# Side-chain changes in a nanobody against a TetR family domain

The target was a TetR family transcriptional regulator C-terminal domain-containing protein from Streptomyces.

Target sequence: MSVEDLVKATGVKPGSLYSAVNTAIENAAEDDEAAAVVRGHLARLERCMTHALENAARRGRVRASLDCSGSAKLLVATCQGLMVVGKADPDEKLLRAIVDNAFLALV

Starting nanobody, numbered sequentially along the chain: QVQLVESGGGVVQAGGSLRLSCAASGSDISSEPIAWYRQAPGNVRRLVAAIGGTTGKANYEDSVRGRFTISRDNAENTVSLQMNSLKPEDTAIYYCNVLSLLHIFSPELESWGQGTQVTVSS

Predicted structure:
Amino acid sequence: MSVEDLVKATGVKPGSLYSAVNTAIENAAEDDEAAAVVRGHLARLERCMTHALENAARRGRVRASLDCSGSAKLLVATCQGLMVVGKADPDEKLLRAIVDNAFLALV
Amino acid sequence: QVQLVESGGGVVQAGGSLRLSCAASGSDISSEPIAWYRQAPGNVRRLVAAIGGTTGKANYEDSVRGRFTISRDNAENTVSLQMNSLKPEDTAIYYCNVLSLLHIFSPELESWGQGTQVTVSS
């Protein structure tokens, strides 16, 4: 399930969608179904990212010795963090610096 | 989408230097992360160096670290690769491109310039 799918299903702006996902995570102990949906989404994104990084490493686009699974976890967490930081502090220089450092780590 | 043209290649003896240039026309690359790649015969096109769009931070593949320097000239809308202490194994066609997650996830959307040949003779 993508962010775009959630926006279509709820009609909520992307920033508000991110708040809704965080609220579901915060209520995980009280709502196992919501927690499982979020866990499943993150796991699918991580597997997709791992596969893409493995392909990129074979194609020479990232470091050949890259820990693709570990880097996928970091990139997924970074993407979630960018949405939180961007909502709280929409400083383009800050956000671009985060992205730059994330990409440079893959070299 | 962004048209990048590589230049500055040539033939040089081992130990020599060359400076490659990556120029954009019709598009501003001053805040785009840019990478240099190289392709030796029979091999895939492989990342050599990258420079961040905003931070100006650079990173390098291990075999070129300390010998190559990537830099940005926003006034000229170019990115350069200074190559010092060249070795025969640096012989390749060199390409520049935008460094993007789109290229990682959608390799069919990659587009490449003609590249610039670097030949290092022993």

All structures and outcomes here were predicted by computer, and none was measured.

## Round 1: Positions 99, 104 and 107

The binder's CDR3 received valine in place of Leu99, tryptophan in place of Ile104 and arginine in place of Pro107. This variant ranked far worse, so the starting design remained the template.

Ile104 had rested on target Ala52 and made a backbone hydrogen bond to target Arg59, which Pro107 also touched. Added bulk and a positive charge near that arginine may have clashed, but the variant had no reliable pose to examine.

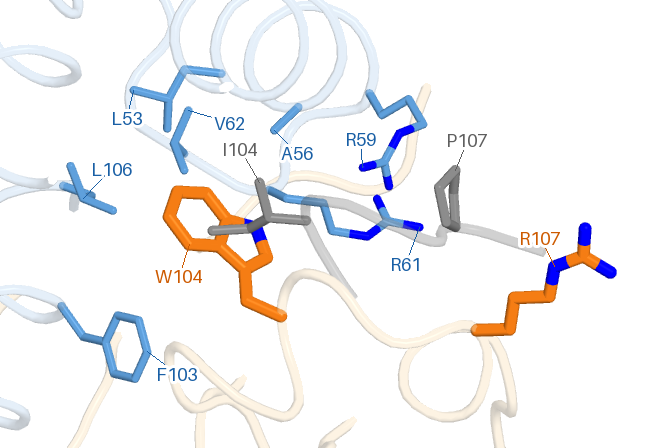
Trp104 and Arg107, overlaid on the earlier pose near target Ala56, Arg59 and Arg61, with old side chains gray, new ones orange and target residues blue. Each close-up shows one of several predicted models, with close polar atoms joined by dashes; the text counts only contacts that most of the models share.

## Round 2: Positions 57, 59 and 110

Tyrosine in place of Lys57 and histidine in place of Asn59, both in CDR2, came with aspartate in place of Glu110 in CDR3. The calculation disfavored the set.

Asp110 kept the salt bridges to target Arg59 and Arg61. CDR2, however, lost hydrogen bonds to target Asn101, Asp100 and the Leu104 backbone, which new contact between Tyr57 and target Leu104 apparently could not offset.

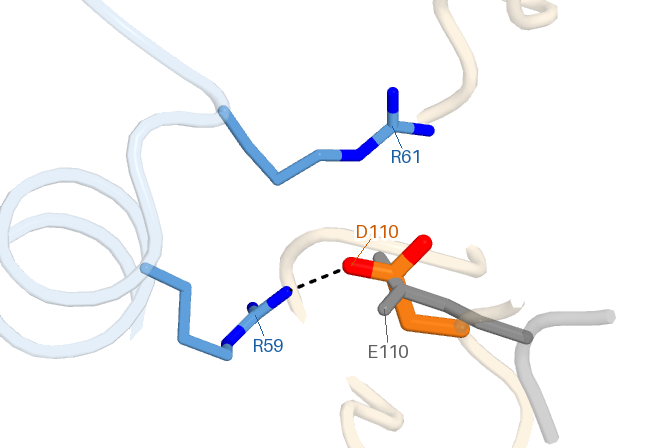
Aspartate in place of Glu110, beside target Arg59 and Arg61.

## Round 3: Positions 54, 101 and 107

The changes were glutamate in place of Thr54 in CDR2 and, in CDR3, tryptophan in place of Leu101 and aspartate in place of Pro107. The result was expected to be a stronger binder and became the template.

Glu54 formed a salt bridge with target Lys93, and Asp107 with target Arg59. Where leucine had met only target Phe103, the broad ring of Trp101 also covered Leu75, Ala102 and Leu106. Charge pairing and hydrophobic burial were both plausible contributors.

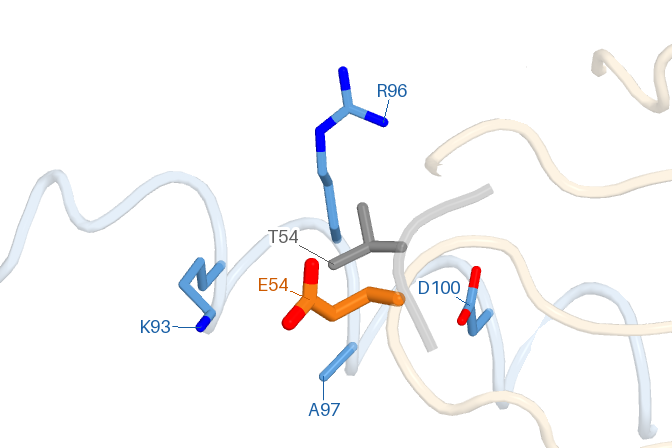
Glutamate in place of Thr54, with target Lys93, Arg96, Ala97 and Asp100.

## Round 4: Positions 55 and 105

With leucine in place of Thr55 and glutamine in place of Phe105, the design ranked much worse and was dropped.

Thr55 had hydrogen-bonded to target Asp100, whereas leucine, lacking a hydroxyl, found no lasting partner. Phe105 had covered target Met49, Ala52 and Leu53, but glutamine made only a backbone hydrogen bond to target Arg59. Each side chain seemed mismatched to the polarity of its surroundings.

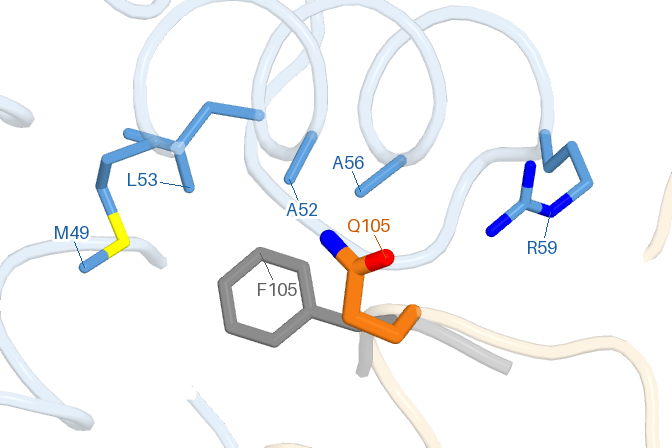
Glutamine in place of Phe105, near target Met49, Ala52, Leu53 and Arg59.

## Round 5: Position 33

Isoleucine in place of Pro33, in CDR1, gave a binder expected to be weaker than the template.

It kept proline's contact with target Phe103 and added target Asp100, while binder Asn59 stopped leaning on target Leu104. These small shifts did not clearly explain the decline.

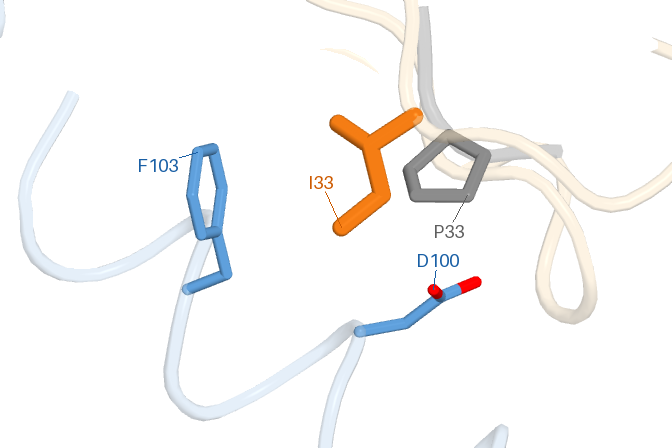
Isoleucine in place of Pro33, beside target Asp100 and Phe103.

## Round 6: Positions 32, 53 and 107

This round put aspartate in place of Glu32, serine in place of Gly53 and proline in place of Asp107. It ranked worse, and the template stood.

Neither acid at position 32 held the target steadily. Ser53 added a hydrogen bond to target Asp100, but the salt bridges from binder position 107 to target Arg59 and from Glu54 to target Lys93 disappeared. No single cause could be separated.

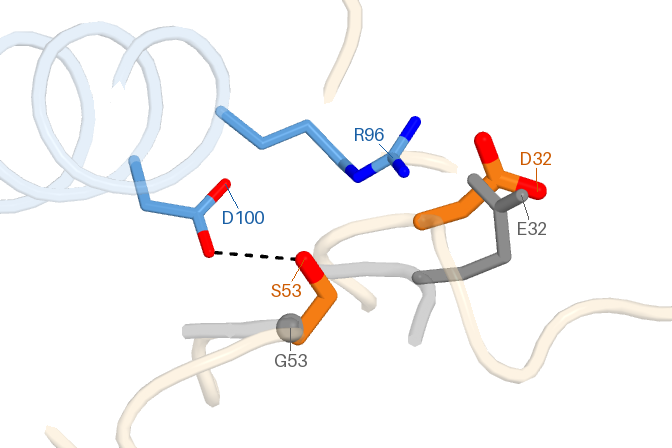
Serine in place of Gly53 and aspartate in place of Glu32, with target Arg96 and Asp100.

## Round 7: Positions 53, 56 and 107

Asparagine in place of Gly53, alanine in place of Gly56 and serine in place of Asp107 were strongly disfavored by the calculation.

Asn53 touched target Asp100 without glycine's backbone hydrogen bond, Ala56 made no stable contact, and Ser107 only grazed target Arg59. Glycine permits backbone angles that strain other residues, so the replacements may have distorted CDR2.

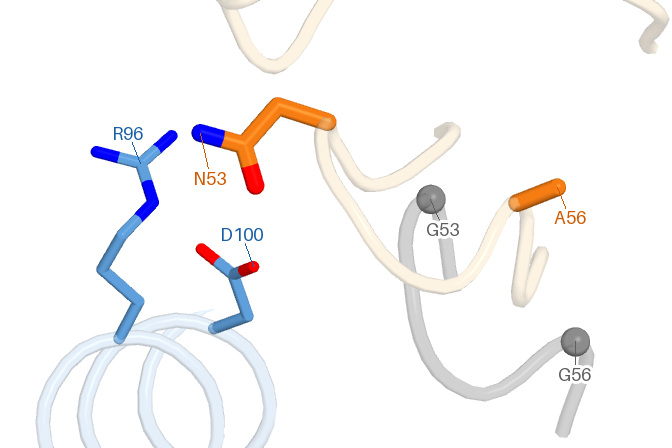
Asparagine in place of Gly53 and alanine in place of Gly56, near target Arg96 and Asp100.

## Round 8: Positions 54 and 105

Next came arginine in place of Glu54 and leucine in place of Phe105. A much weaker binder was expected, and neither change was kept.

Leu105 touched the same hydrophobic patch as phenylalanine. Arg54 lost the salt bridge to target Lys93 and brought positive charge close to target Arg96, while backbone hydrogen bonds to target Asp100 vanished. Repulsion was the likelier explanation, although the smaller leucine could have contributed.

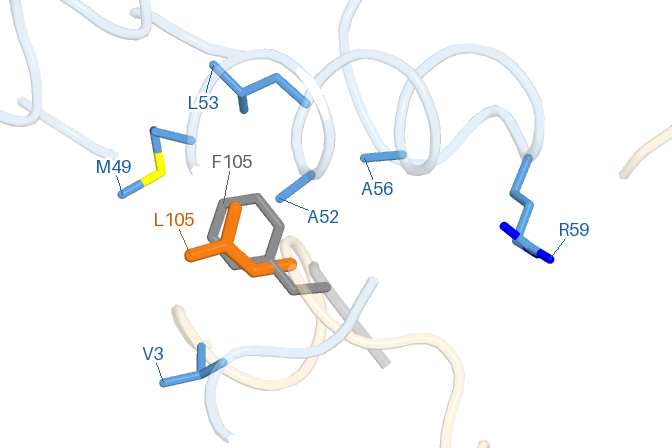
Leucine in place of Phe105, with target Met49, Ala52 and Leu53.

## Round 9: Positions 53 and 57

A design with serine in place of Gly53 and phenylalanine in place of Lys57 ranked far worse than the template.

Ser53 exchanged a backbone hydrogen bond to target Asp100 for one from its side chain. Phe57 settled against target Leu104, which lysine had only brushed, but binder Glu54 lost its salt bridge to target Lys93 and its contact with Arg96. The loop appeared to have shifted.

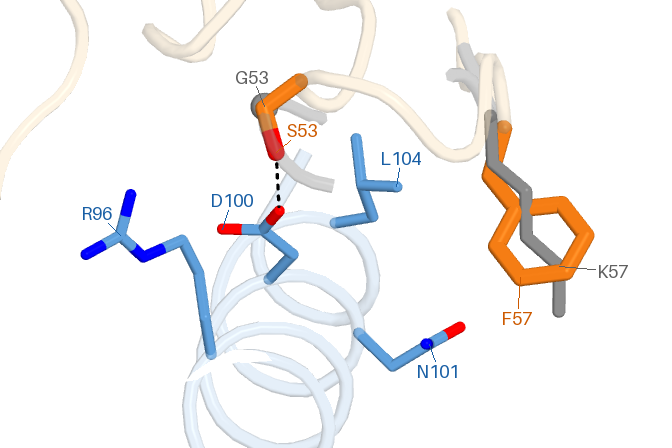
Phenylalanine in place of Lys57 and serine in place of Gly53, near target Asp100, Asn101 and Leu104.

## Round 10: Positions 54, 101 and 104

The binder took aspartate in place of Glu54, tyrosine in place of Trp101 and leucine in place of Ile104. The calculation disfavored this combination.

Aspartate kept the charge but scarcely reached target Lys93, suggesting that length mattered too. Tyr101 touched target Val3 and Phe103 but gave up Leu75, Ala102 and Leu106. Leu104 preserved isoleucine's contacts and added target Arg61.

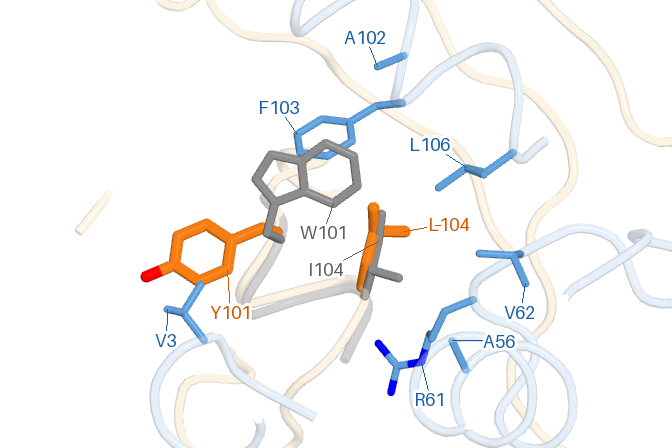
Leucine in place of Ile104 and tyrosine in place of Trp101, near target Val3, Arg61, Phe103 and Leu106.

## Round 11: Position 57

On its own, phenylalanine in place of Lys57 ranked worse.

Like lysine, the ring made only glancing contact with target Asn101 and Leu104, and binder Glu54 again lost target Lys93. The ring therefore carried a cost without Ser53, perhaps by unsettling CDR2.

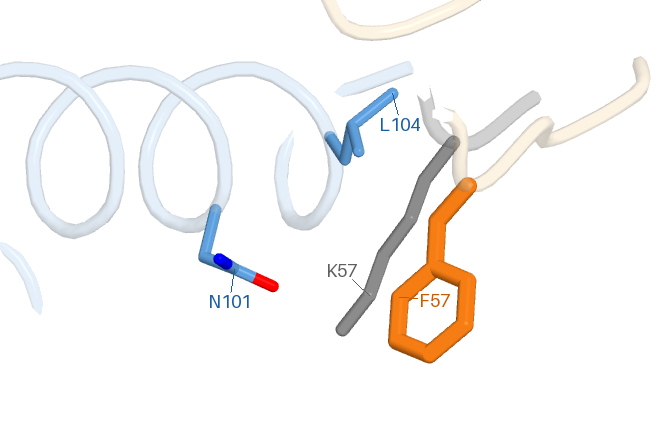
Phenylalanine in place of Lys57, beside target Asn101 and Leu104.

## Round 12: Positions 103 and 110

Aspartate in place of His103 and tryptophan in place of Glu110 produced a binder expected to be weaker, so the template stayed.

Asp103 gained a backbone hydrogen bond to target Arg59, which histidine had hardly contacted. Trp110 lost the salt bridge to target Arg61 and found no substitute, probably the more costly effect.

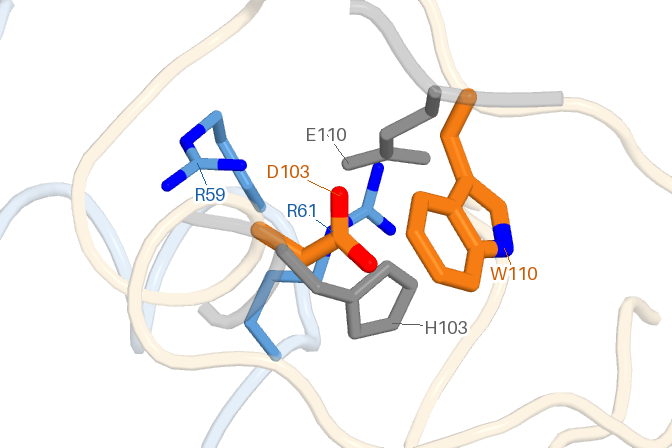
Aspartate in place of His103 and tryptophan in place of Glu110, near target Arg59 and Arg61.

## Round 13: Position 55

Aspartate in place of Thr55 was disfavored by the calculation.

Threonine's contact with target Ala97 and hydrogen bonds to target Asp100 were lost, as was the backbone hydrogen bond from binder Gly53. Neighboring acids may have repelled each other, but neutral leucine had also disengaged here, suggesting that threonine's small, polar shape suited the site.

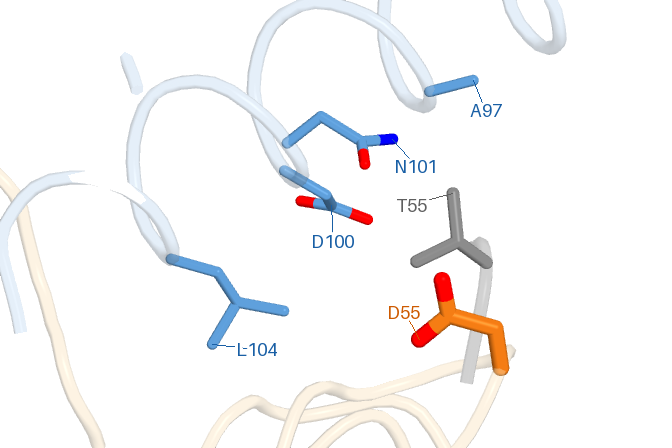
Aspartate in place of Thr55, near target Ala97 and Asp100.

## Round 14: Positions 57 and 107

Combining tyrosine in place of Lys57 with threonine in place of Asp107 gave a far worse ranking.

Thr107 touched target Arg59 but could not form a salt bridge. Tyr57 lay against target Leu104, and binder Glu54 lost its pairing with target Lys93, as it had with phenylalanine at position 57.

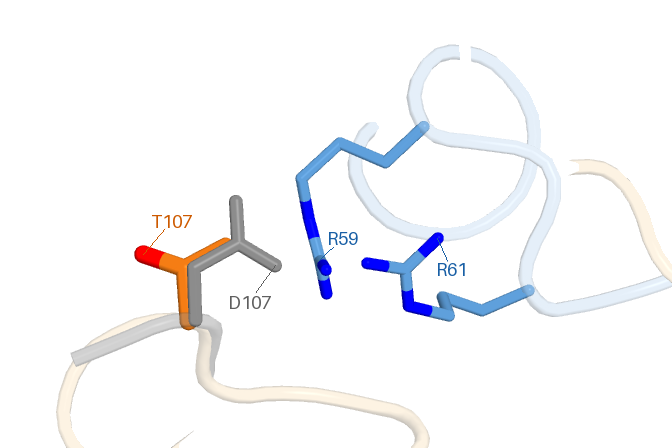
Threonine in place of Asp107, near target Arg59 and Arg61.

## Round 15: Positions 99 and 107

Asparagine in place of Leu99 accompanied proline in place of Asp107. The calculation favored the pair, which became the new template.

Asn99 gave up leucine's contact with target Phe103, and the salt bridges from binder positions 54 and 107 were lost. In exchange, binder His103 gained a backbone hydrogen bond to target Arg59, and Ile104 reached target Ala56. CDR3 may have seated better, though the direct contacts did not explain the gain.

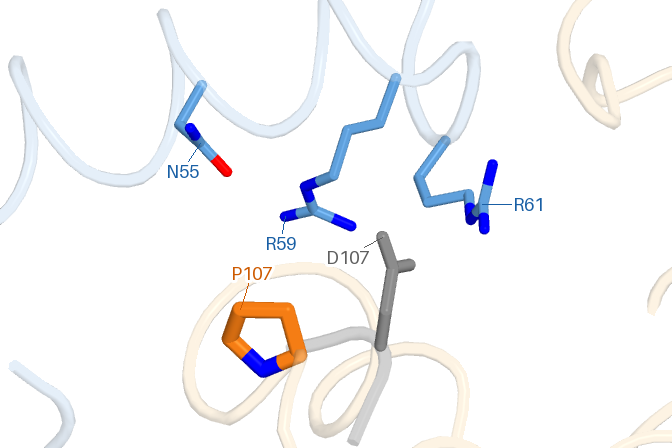
Proline in place of Asp107, with target Asn55, Arg59 and Arg61.

## Round 16: Position 33

With leucine in place of Pro33, the design was expected to be a stronger binder, and it took over as the template.

Proline had no persistent contact in the preceding template, whereas leucine lay across target Asp100, Phe103 and Leu104. Binder Glu32 gained a salt bridge to target Arg96, although Thr55 let go of target Asp100. Leucine branches farther from the backbone than isoleucine and may have fitted better, but the two were tried on different templates.

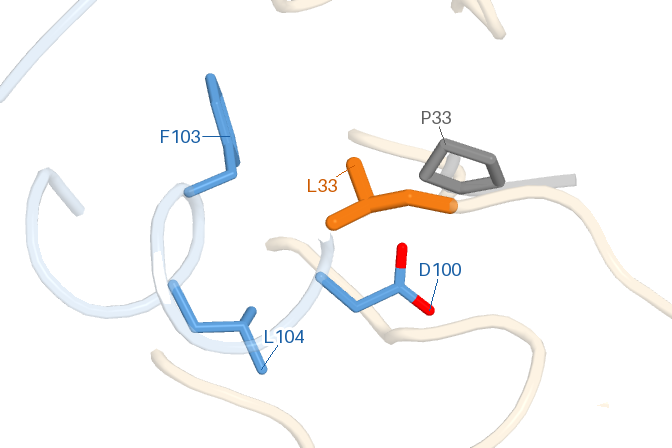
Leucine in place of Pro33, beside target Asp100, Phe103 and Leu104.

## Round 17: Position 99

Phenylalanine in place of Asn99 ranked worse and was not kept.

The ring reached target Phe103, and binder Thr55 regained its hydrogen bonds to target Asp100. However, CDR1 lost the hydrogen bond from Ser31 and the salt bridge from Glu32 to target Arg96, along with Leu33's contact with target Asp100. The added bulk may have displaced that loop.

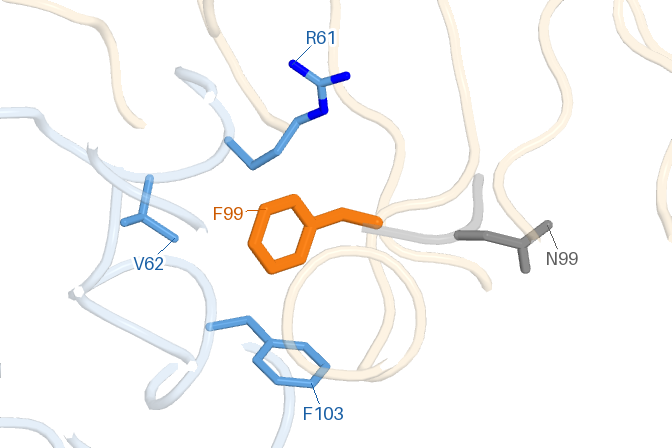
Phenylalanine in place of Asn99, near target Arg61, Val62 and Phe103.

## What the target wanted from a binder

The round 16 template was the best overall, ranking far better than the start with a confidently predicted interface. It differed from the start by Leu33, Glu54, Asn99 and Trp101.

Final sequence: QVQLVESGGGVVQAGGSLRLSCAASGSDISSELIAWYRQAPGNVRRLVAAIGGETGKANYEDSVRGRFTISRDNAENTVSLQMNSLKPEDTAIYYCNVNSWLHIFSPELESWGQGTQVTVSS

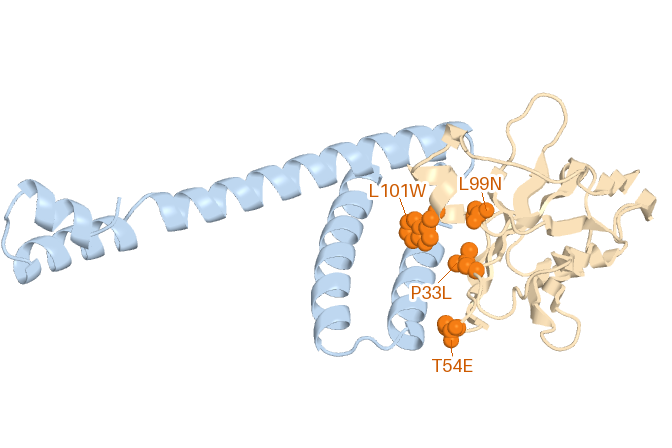
The final complex, with the target pale blue, the binder pale orange and side chains differing from the start as orange spheres.

The predictions favored hydrophobic cover around target Phe103, supplied by binder Leu33, Trp101 and Ile104, with Phe105 over target Met49 and Ala52. Of these, only Leu33 was tested alone.

They also favored acids facing basic patches: binder Glu32 and Glu54 near target Arg96 and Lys93, and Glu110 against target Arg59 and Arg61. Binder Pro107 and the framework residues Tyr37, Val44, Arg45 and Leu47 completed the contact with that arginine-bearing stretch. In CDR2, the preferred designs kept small residues at positions 53, 55 and 56 near target Asp100, and Asn59 hydrogen-bonded to the target's Leu104 backbone.

Single changes argued against isoleucine at binder position 33, aspartate at 55 and phenylalanine at 57 or 99. Combined changes cast doubt on arginine at 54 or 107 and on replacing the CDR2 glycines. An added contact was not enough when the surrounding loops lost their hold.